# Fitting an antibody to a Sphingomonas head-tail adaptor

How do you grip a surface where charged and greasy groups sit side by side? On this head-tail adaptor protein from an unclassified Sphingomonas, the site mixes Arg8, Asp77 and Arg80 with Trp59, Val75 and Met102. A binder has to cover the nonpolar parts while finding partners for any polar groups it takes away from water.

The target sequence: MQAGKYNRRIAIYRPVPVSDGVGGQTEDWRLIGHRRVRGRPVGGSQSDVSGMLADQQSWRIEMRKMDIRTGYRVVLDGARYRVRSAVDPDGGRRDLVVLIDMELPE

The starting antibody Fv: VH: QVQLQESGPGLVAPSQSLSITCTVSGFSLTDAVLNWVRQPPGKGLEWLGMIIYSGIALYNSALKSRLSISKDNSKSQVFLKMNSLHTDDTARYYCARNGFFGIGYWGQGTTLTVSS VL: DIVLTQSPASLSASVGETVTITCRASGNIYGLVAWYQQKQGKSPQLLVYSASSLADGVPSRFSGSGSGTQYSLKINSLQPEDFGSYYCQHFYNYSFTFGGGTKLEIK

Predicted structure:
Amino acid sequence: MQAGKYNRRIAIYRPVPVSDGVGGQTEDWRLIGHRRVRGRPVGGSQSDVSGMLADQQSWRIEMRKMDIRTGYRVVLDGARYRVRSAVDPDGGRRDLVVLIDMELPE
Amino acid sequence: QVQLQESGPGLVAPSQSLSITCTVSGFSLTDAVLNWVRQPPGKGLEWLGMIIYSGIALYNSALKSRLSISKDNSKSQVFLKMNSLHTDDTARYYCARNGFFGIGYWGQGTTLTVSS
Amino acid sequence: DIVLTQSPASLSASVGETVTITCRASGNIYGLVAWYQQKQGKSPQLLVYSASSLADGVPSRFSGSGSGTQYSLKINSLQPEDFGSYYCQHFYNYSFTFGGGTKLEIK
């Protein structure tokens, strides 16, 4: 079958805030599952307002509905992404279209 | 089936440049993340960098100034270029594709010897 | 940059023993870790991904565990084919460094 069928697998993580012991918080990540998905890469590079190139890669993912939301983390093909949006495209309650953006190095 | 094959010059003098080509089959480079990894004789694995779907390359920060990774999707080829070679760049160089998670598909590697 | 410290650097064990190899990260890597086996003269092979998931075809005597900065690969009941080198690798910050490796030798 063609690329973009349910032939990709992703790992999905939920953020969990953790106290730093001095009145602030840091983030931890809890794996909530692996899913088979369809997807295609979108975008790739762009310049910012100063003319500097911001290297980014994004994906459009189609998957069965689950608890995946803005700010969650996705690993796809060994690379780390952040969920930008997850929407039910037709209100059918079975599917989601998820947009994910590559996380920049810290 | 997924296959990756590296080809390079084998022997190169110090201060010169390396070019290695990885020829792939069984998948499209537009759908894959490709890595370069090297291993000096008797030593461990060192990640050099990767090229993602769009052609953006990311590099090992210690080597970034000497490395260039590029690809030609239509020829199913990925290229590693390294400038200003030292004798300690002697290693086996692997081309490898990310799988579901981590690096799941490795070529056999090609040996580079840097010697005068 | 996150540094992976792998221990021990070498290990001698007999067939049938259980061994544990550790990988410590200099910062939290959130389970974004893989383990590889490399037999002499061969390319590395993926064993474990996402800290604890076995890659396809890997025997169940292998297991991975850990969280935060501490991760382990355990091999139960060593077989002759398990001798070789083992590496961890993280996938957190797009500088996908490997641990220094562990050479597992027959006693």

All structures and binding effects here are model predictions, and none comes from an experiment. Heavy and light chain residues carry the prefixes H: and L:, with sequential numbering along each chain, and unprefixed residues belong to the target. A script chooses the edits, and each candidate is built on and compared with the incumbent, the best design so far.

## CDR-H2 and the Trp59 patch

Following H:Y53F and L:Y94D, how does the binder compare with the starting design? It is predicted to bind worse. In the incumbent, H:Tyr53 rests against Pro41, Gln57 and Trp59 and hydrogen-bonds to Asp77, while L:Tyr94 lies across Ala79, Arg80, Met102, Glu103 and Pro105. The candidate has no reliable pose, though a short acid seems a poor substitute for a ring beside Glu103.

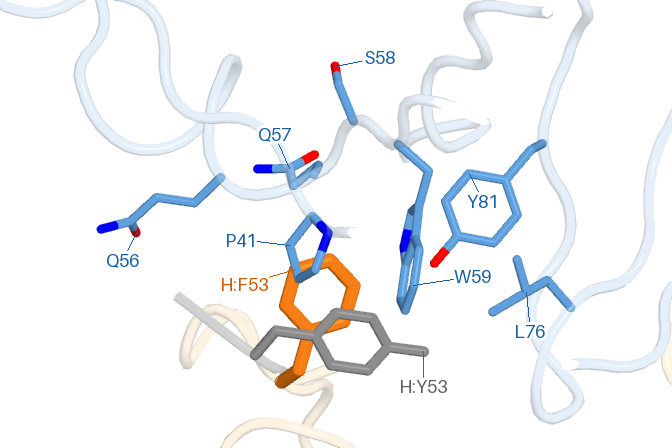
H:Y53F near Pro41, Gln57 and Trp59, with the old side chain in gray, the new one in orange and target residues in blue. Each close-up shows one of several predicted models, with close polar atoms joined by dashes; the text follows the consensus of the predictions, so the two can differ.

Suppose H:V33R and H:Y53M were introduced. What would happen to binding? The model expects it to weaken. H:Val33 only grazes Asp77. Arginine could complement that acid, but it needs far more room, and methionine gives up the flat ring beside Trp59. The model cannot place this candidate with confidence, so both explanations are guesses.

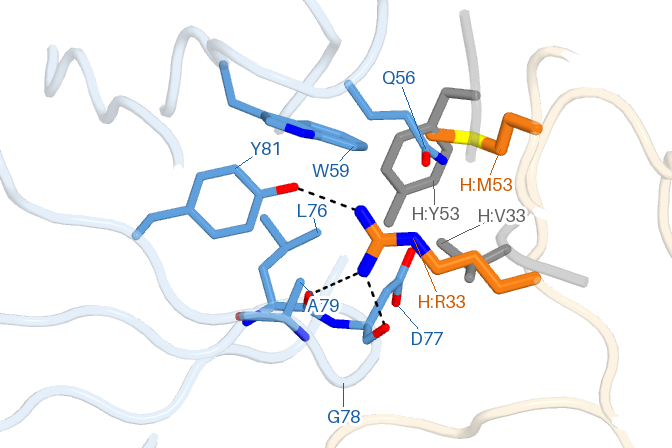
H:Y53M and H:V33R near Trp59, Asp77 and Tyr81.

If we introduce H:Y53L, H:G102N and L:Y94Q, does binding go down? Yes, it is predicted to drop. Two well-packed rings disappear, and a side chain is added where H:Gly102 skims Gly78. No dependable complex emerges to show which matters most.

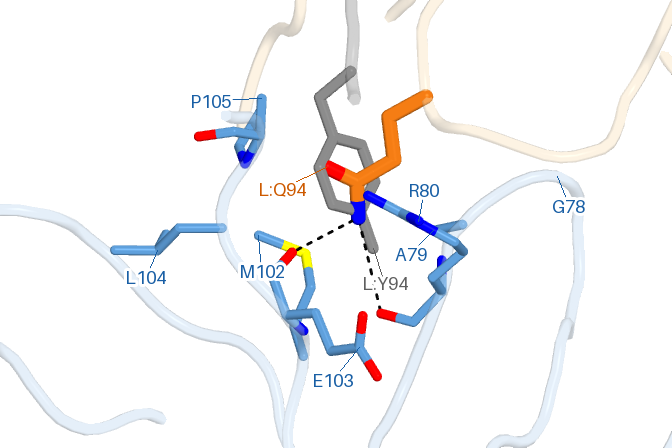
L:Y94Q near Ala79, Arg80, Met102 and Pro105.

How does binding shift, if at all, with H:Y53F and H:L58F? The prediction shifts upward, and both edits carry forward. H:Phe53 keeps Pro41 and Trp59 but loses Gln57 and the hydrogen bond to Asp77. H:Leu58 had no stable contact, whereas H:Phe58 reaches Met102, plausibly adding nonpolar cover. The tyrosine hydroxyl appears dispensable, which turns suspicion for the first candidate's loss toward L:Y94D.

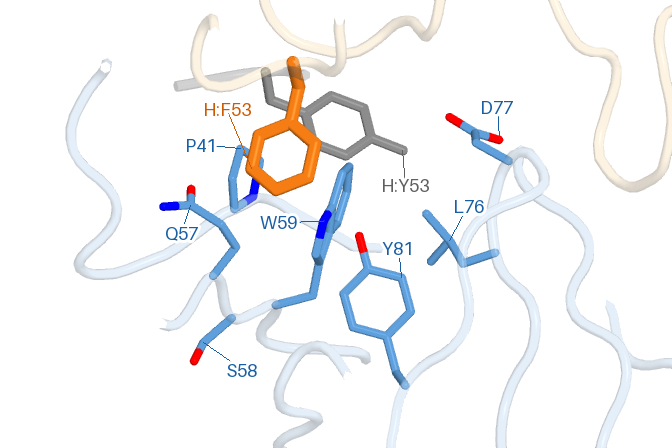
H:Y53F near Pro41, Trp59 and Asp77.

## Around Tyr13 and Asp77

Following L:G31K and L:L32I, how does the binder compare with the incumbent? Its predicted binding is far worse. L:Gly31 brushes Tyr13 and L:Leu32 leans on it. A long lysine and a side chain branched close to the backbone might crowd this spot, but there is no trustworthy pose to check.

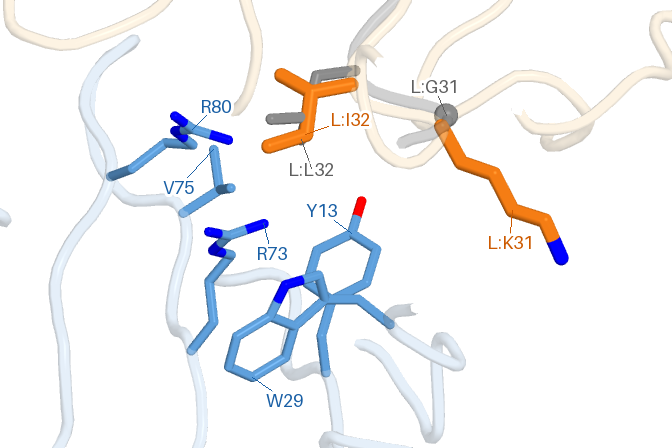
L:L32I and L:G31K near Tyr13, Trp29 and Arg73.

What would happen if H:V33N and H:F53W were introduced? Modelled binding improves, making this the new incumbent. Where valine hardly met Asp77, H:Asn33 hydrogen-bonds to its backbone. H:Trp53 regains Gln57 while keeping Pro41 and Trp59, and H:Asn98 now touches Gly78. A compact amide seems suited to this backbone, though the larger ring may contribute too.

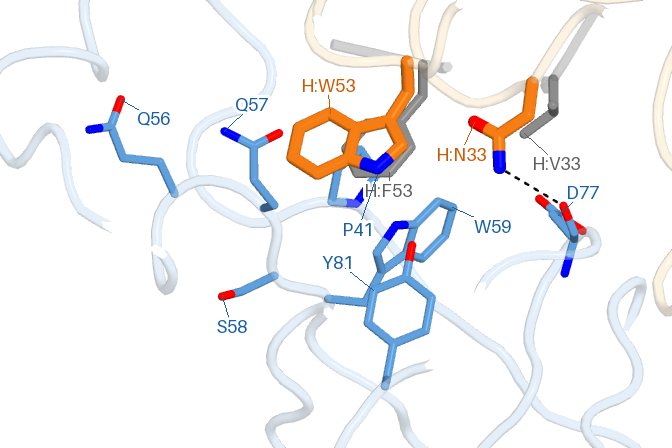
H:F53W and H:V33N near Pro41, Gln57, Trp59 and Asp77.

With H:W53F and L:L32I, does binding go down? Yes, the model has it falling. The smaller ring lets go of Gln57, while L:Ile32 keeps Tyr13 and adds Arg80. Elsewhere, H:Asp31 loses its backbone hydrogen bond to Arg8 and H:Phe100 leaves His34, suggesting that the effects spread beyond the edited positions.

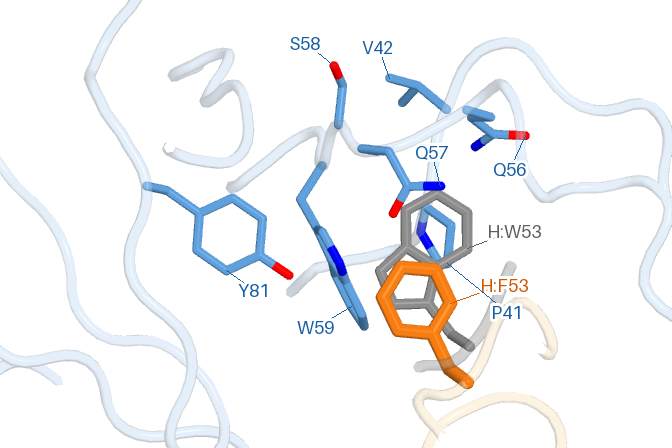
H:W53F near Pro41, Gln57 and Trp59.

Which way does binding move with H:F100V and L:L32I? Sharply downward, in the prediction. H:Phe100 fits against Arg9, Ile10 and His34, and its backbone hydrogen-bonds to those of Asp77 and Gly78. Valine is probably too short to fill that space, but the pose is unresolved and L:L32I remains a suspect.

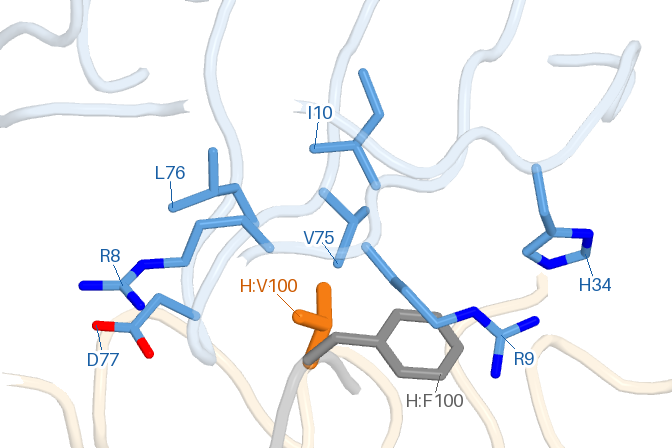
H:F100V near Arg9, Ile10, His34 and Asp77.

## The light chain loops and their neighbours

After H:F101Y, L:Y30R and L:Y92N, how does the binder compare? It is expected to bind worse. H:Tyr101 still covers Val75. L:Arg30 keeps Trp29 and trades packing on Asp28 for a hydrogen bond to the Glu27 backbone. L:Asn92 scarcely reaches Arg80, which the tyrosine held through packing and a backbone hydrogen bond.

L:Phe91 gains Gly78 and Ala79, and L:Asn93 bonds to the Arg80 backbone, but L:Tyr94 loses its own bond there along with Ala79, and L:Ser50 loses His34. The new contacts apparently fail to compensate.

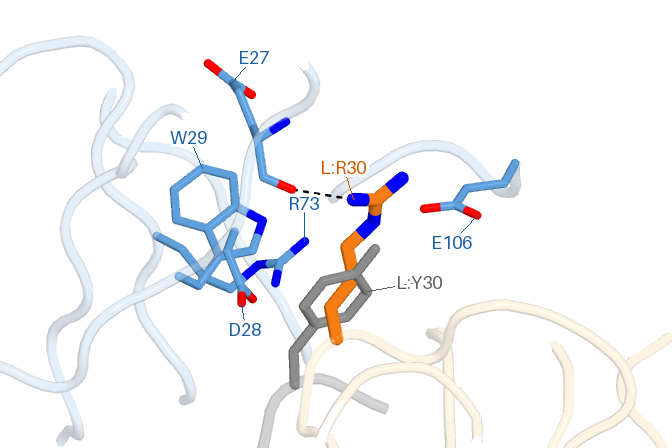
L:Y30R near Glu27, Asp28 and Trp29.

Suppose we made H:I52T and L:Y94R. What would binding do? It would probably weaken a great deal. H:Ile52 and L:Tyr94 both cover Met102, and the tyrosine also hydrogen-bonds to the backbones of Arg80 and Glu103. No convincing pose results, but polar replacements could strip that cover, and arginine brings positive charge near Arg80.

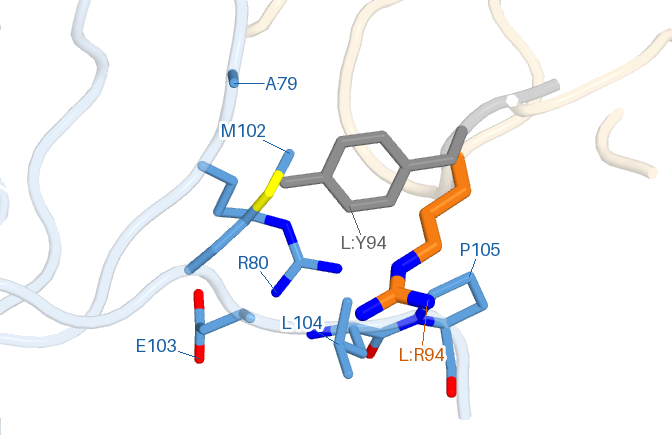
L:Y94R, laid onto the incumbent's pose, near Arg80, Met102 and Glu103.

Do H:F58W and L:S50Q lower binding? Yes, according to the model. H:Trp58 retains Met102 and Pro105 but loses Leu104. L:Gln50 bonds to Tyr13 and merely rests on His34, the serine's hydrogen-bond partner. H:Phe101 gains Arg9, Ile10 and Ala11, while H:Phe100 loses His34 and its backbone bond to Asp77, and H:Asn98 leaves Gly78. The bulkier side chains may be displacing CDR-H3.

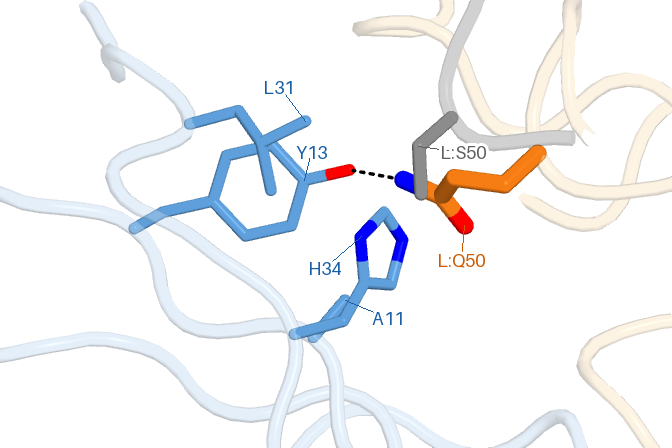
L:S50Q near Ala11, Tyr13 and His34.

How does binding shift with H:S54K, L:L32I and L:F96T? The prediction falls steeply. The edits replace the serine that hydrogen-bonds to Gln57, the leucine against Tyr13 and a ring at the edge of Gly78. With the binder's placement uncertain, the cause is too, although every candidate carrying L:L32I so far has lost.

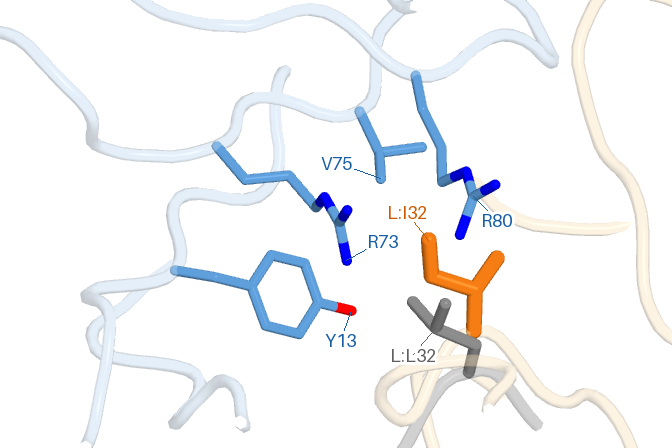
L:L32I near Tyr13, Val75 and Arg80.

## The heavy chain loops and the His34 edge

Following H:A32S, H:W53F and H:G104A, how does the binder compare with the incumbent? It is predicted to bind better, and all three edits are kept. H:Phe53 now matches the tryptophan's reach to Pro41, Gln57 and Trp59. H:Ser32 just brushes Asp77, where alanine had no lasting contact, and position H:104 has none before or after. The contacts do not explain the gain, which might come from subtle changes in loop shape.

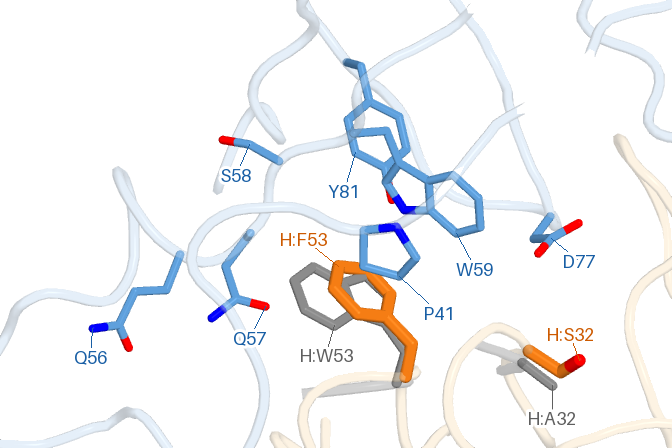
H:W53F and H:A32S near Pro41, Trp59 and Asp77.

What if H:F101I and L:S53E were introduced? Predicted binding changes little, so the incumbent stays. H:Ile101 covers Val75 as phenylalanine did, and L:Glu53 settles against His34, which serine hardly reached. L:Tyr30 gains hydrogen bonds to Tyr13 and Asp28, and L:Leu32 moves from Tyr13 to Val75. Meanwhile, H:Asn98 loses Gly78 and H:Phe100 loses its bond to Asp77. The changes seem to cancel.

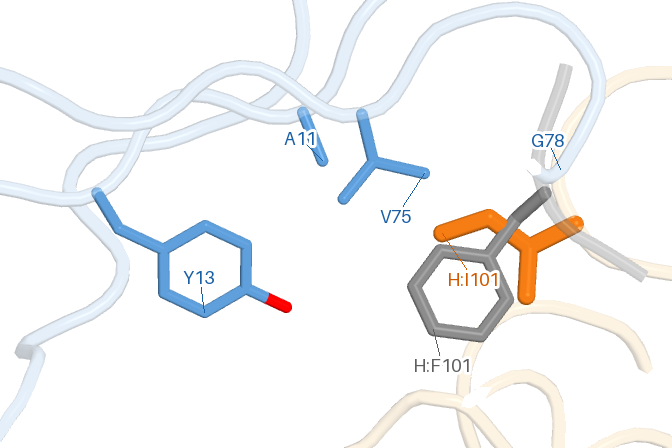
H:F101I near Ala11, Tyr13 and Val75.

If we introduce H:F53H, H:S54R and H:F100Y, does binding go down? Yes, the computed drop is large. H:His53 keeps Pro41 and Trp59 but loses Gln57, and H:Arg54 swaps serine's hydrogen bond to Gln57 for packing there and a bond to the Val42 backbone.

H:Tyr100 hydrogen-bonds to Arg9 but gives up Ile10, Ala11, His34 and the backbone bond to Gly78, so its hydroxyl may draw the ring out of a snug site. H:Asp31 also leaves Trp59, and L:Tyr92 loses its bond to Arg80.

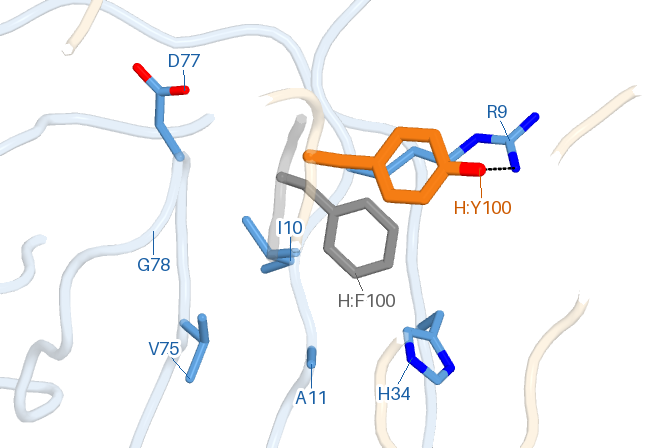
H:F100Y near Arg9, Ile10, Ala11 and His34.

Where does binding go with L:N28S, L:Y49R and L:Y94E? Far down, the model predicts. L:Asn28 is only a marginal neighbour of Asp28, but the framework residue L:Tyr49 lies against His34, and L:Tyr94 covers Ala79, Met102 and Pro105. Replacing both rings with charges probably sacrifices packing, though no credible pose is available to confirm it.

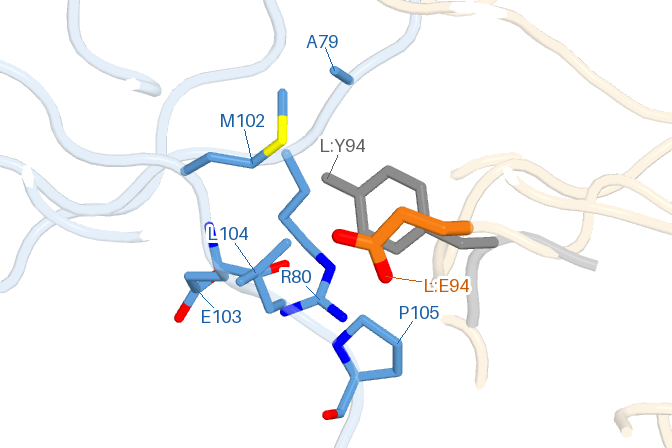
L:Y94E, laid onto the incumbent's pose, near Arg80, Met102 and Glu103.

Following H:N33V and L:N93D, how does the binder compare? Its modelled binding is much worse. Valine cannot make the side-chain hydrogen bond to the Asp77 backbone, and H:Asn98 loses Gly78, undoing contacts that arrived with H:Asn33. L:Asp93 gives up faint contacts with Arg80 and Pro105, while L:Tyr94 gains packing on Glu103 and Leu104. This supports a role for H:Asn33, although the added negative charge could also hurt.

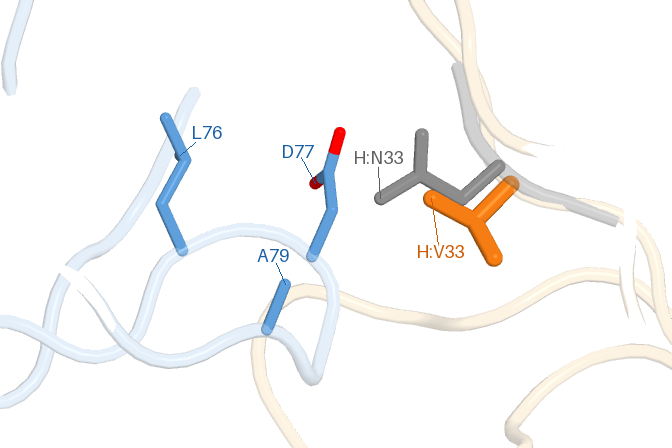
H:N33V near Leu76, Asp77 and Ala79.

## What this target wants

The best design carries H:A32S, H:V33N, H:Y53F, H:L58F and H:G104A, with the light chain unchanged. It is predicted to bind far better than the start, with moderate confidence in its interface.

Its sequence: VH: QVQLQESGPGLVAPSQSLSITCTVSGFSLTDSNLNWVRQPPGKGLEWLGMIIFSGIAFYNSALKSRLSISKDNSKSQVFLKMNSLHTDDTARYYCARNGFFGIAYWGQGTTLTVSS VL: DIVLTQSPASLSASVGETVTITCRASGNIYGLVAWYQQKQGKSPQLLVYSASSLADGVPSRFSGSGSGTQYSLKINSLQPEDFGSYYCQHFYNYSFTFGGGTKLEIK

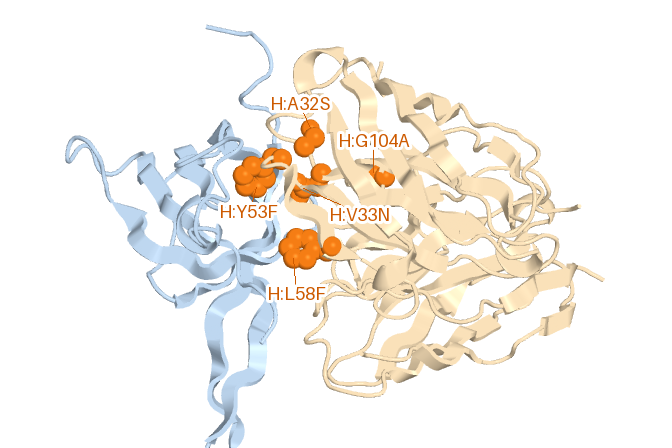
The whole final complex, with the target in pale blue, the binder in pale orange and side chains that differ from the start as orange spheres.

Since edits always came in groups, the preferences for individual positions are inferences. The predictions favor a polar centre, where H:Asn33, H:Asn98 and the backbone of H:Phe100 hydrogen-bond to the main chain at Asp77 and Gly78. Further polar contacts pair H:Asp31 with Arg8, H:Ser54 with Gln57 and L:Ser50 with His34.

Around that centre, they favor rings: phenylalanine or tryptophan at H:53 against Pro41 and Trp59, phenylalanine at H:58 near Leu104, and phenylalanine at H:100 against Arg9, Ile10, Ala11 and His34. Tyrosines at L:30, L:92 and L:94 cover Trp29, Arg80 and the Met102 to Pro105 stretch, respectively. H:101 seems more forgiving, with isoleucine also able to cover Val75.

The predictions argue against replacing L:Tyr94 with a charge or an amide, shrinking or hydroxylating H:Phe100, swapping L:Leu32 for isoleucine, and putting long basic side chains at H:33 or H:54. On this surface, a new hydrogen bond looks most useful when the surrounding packing stays intact.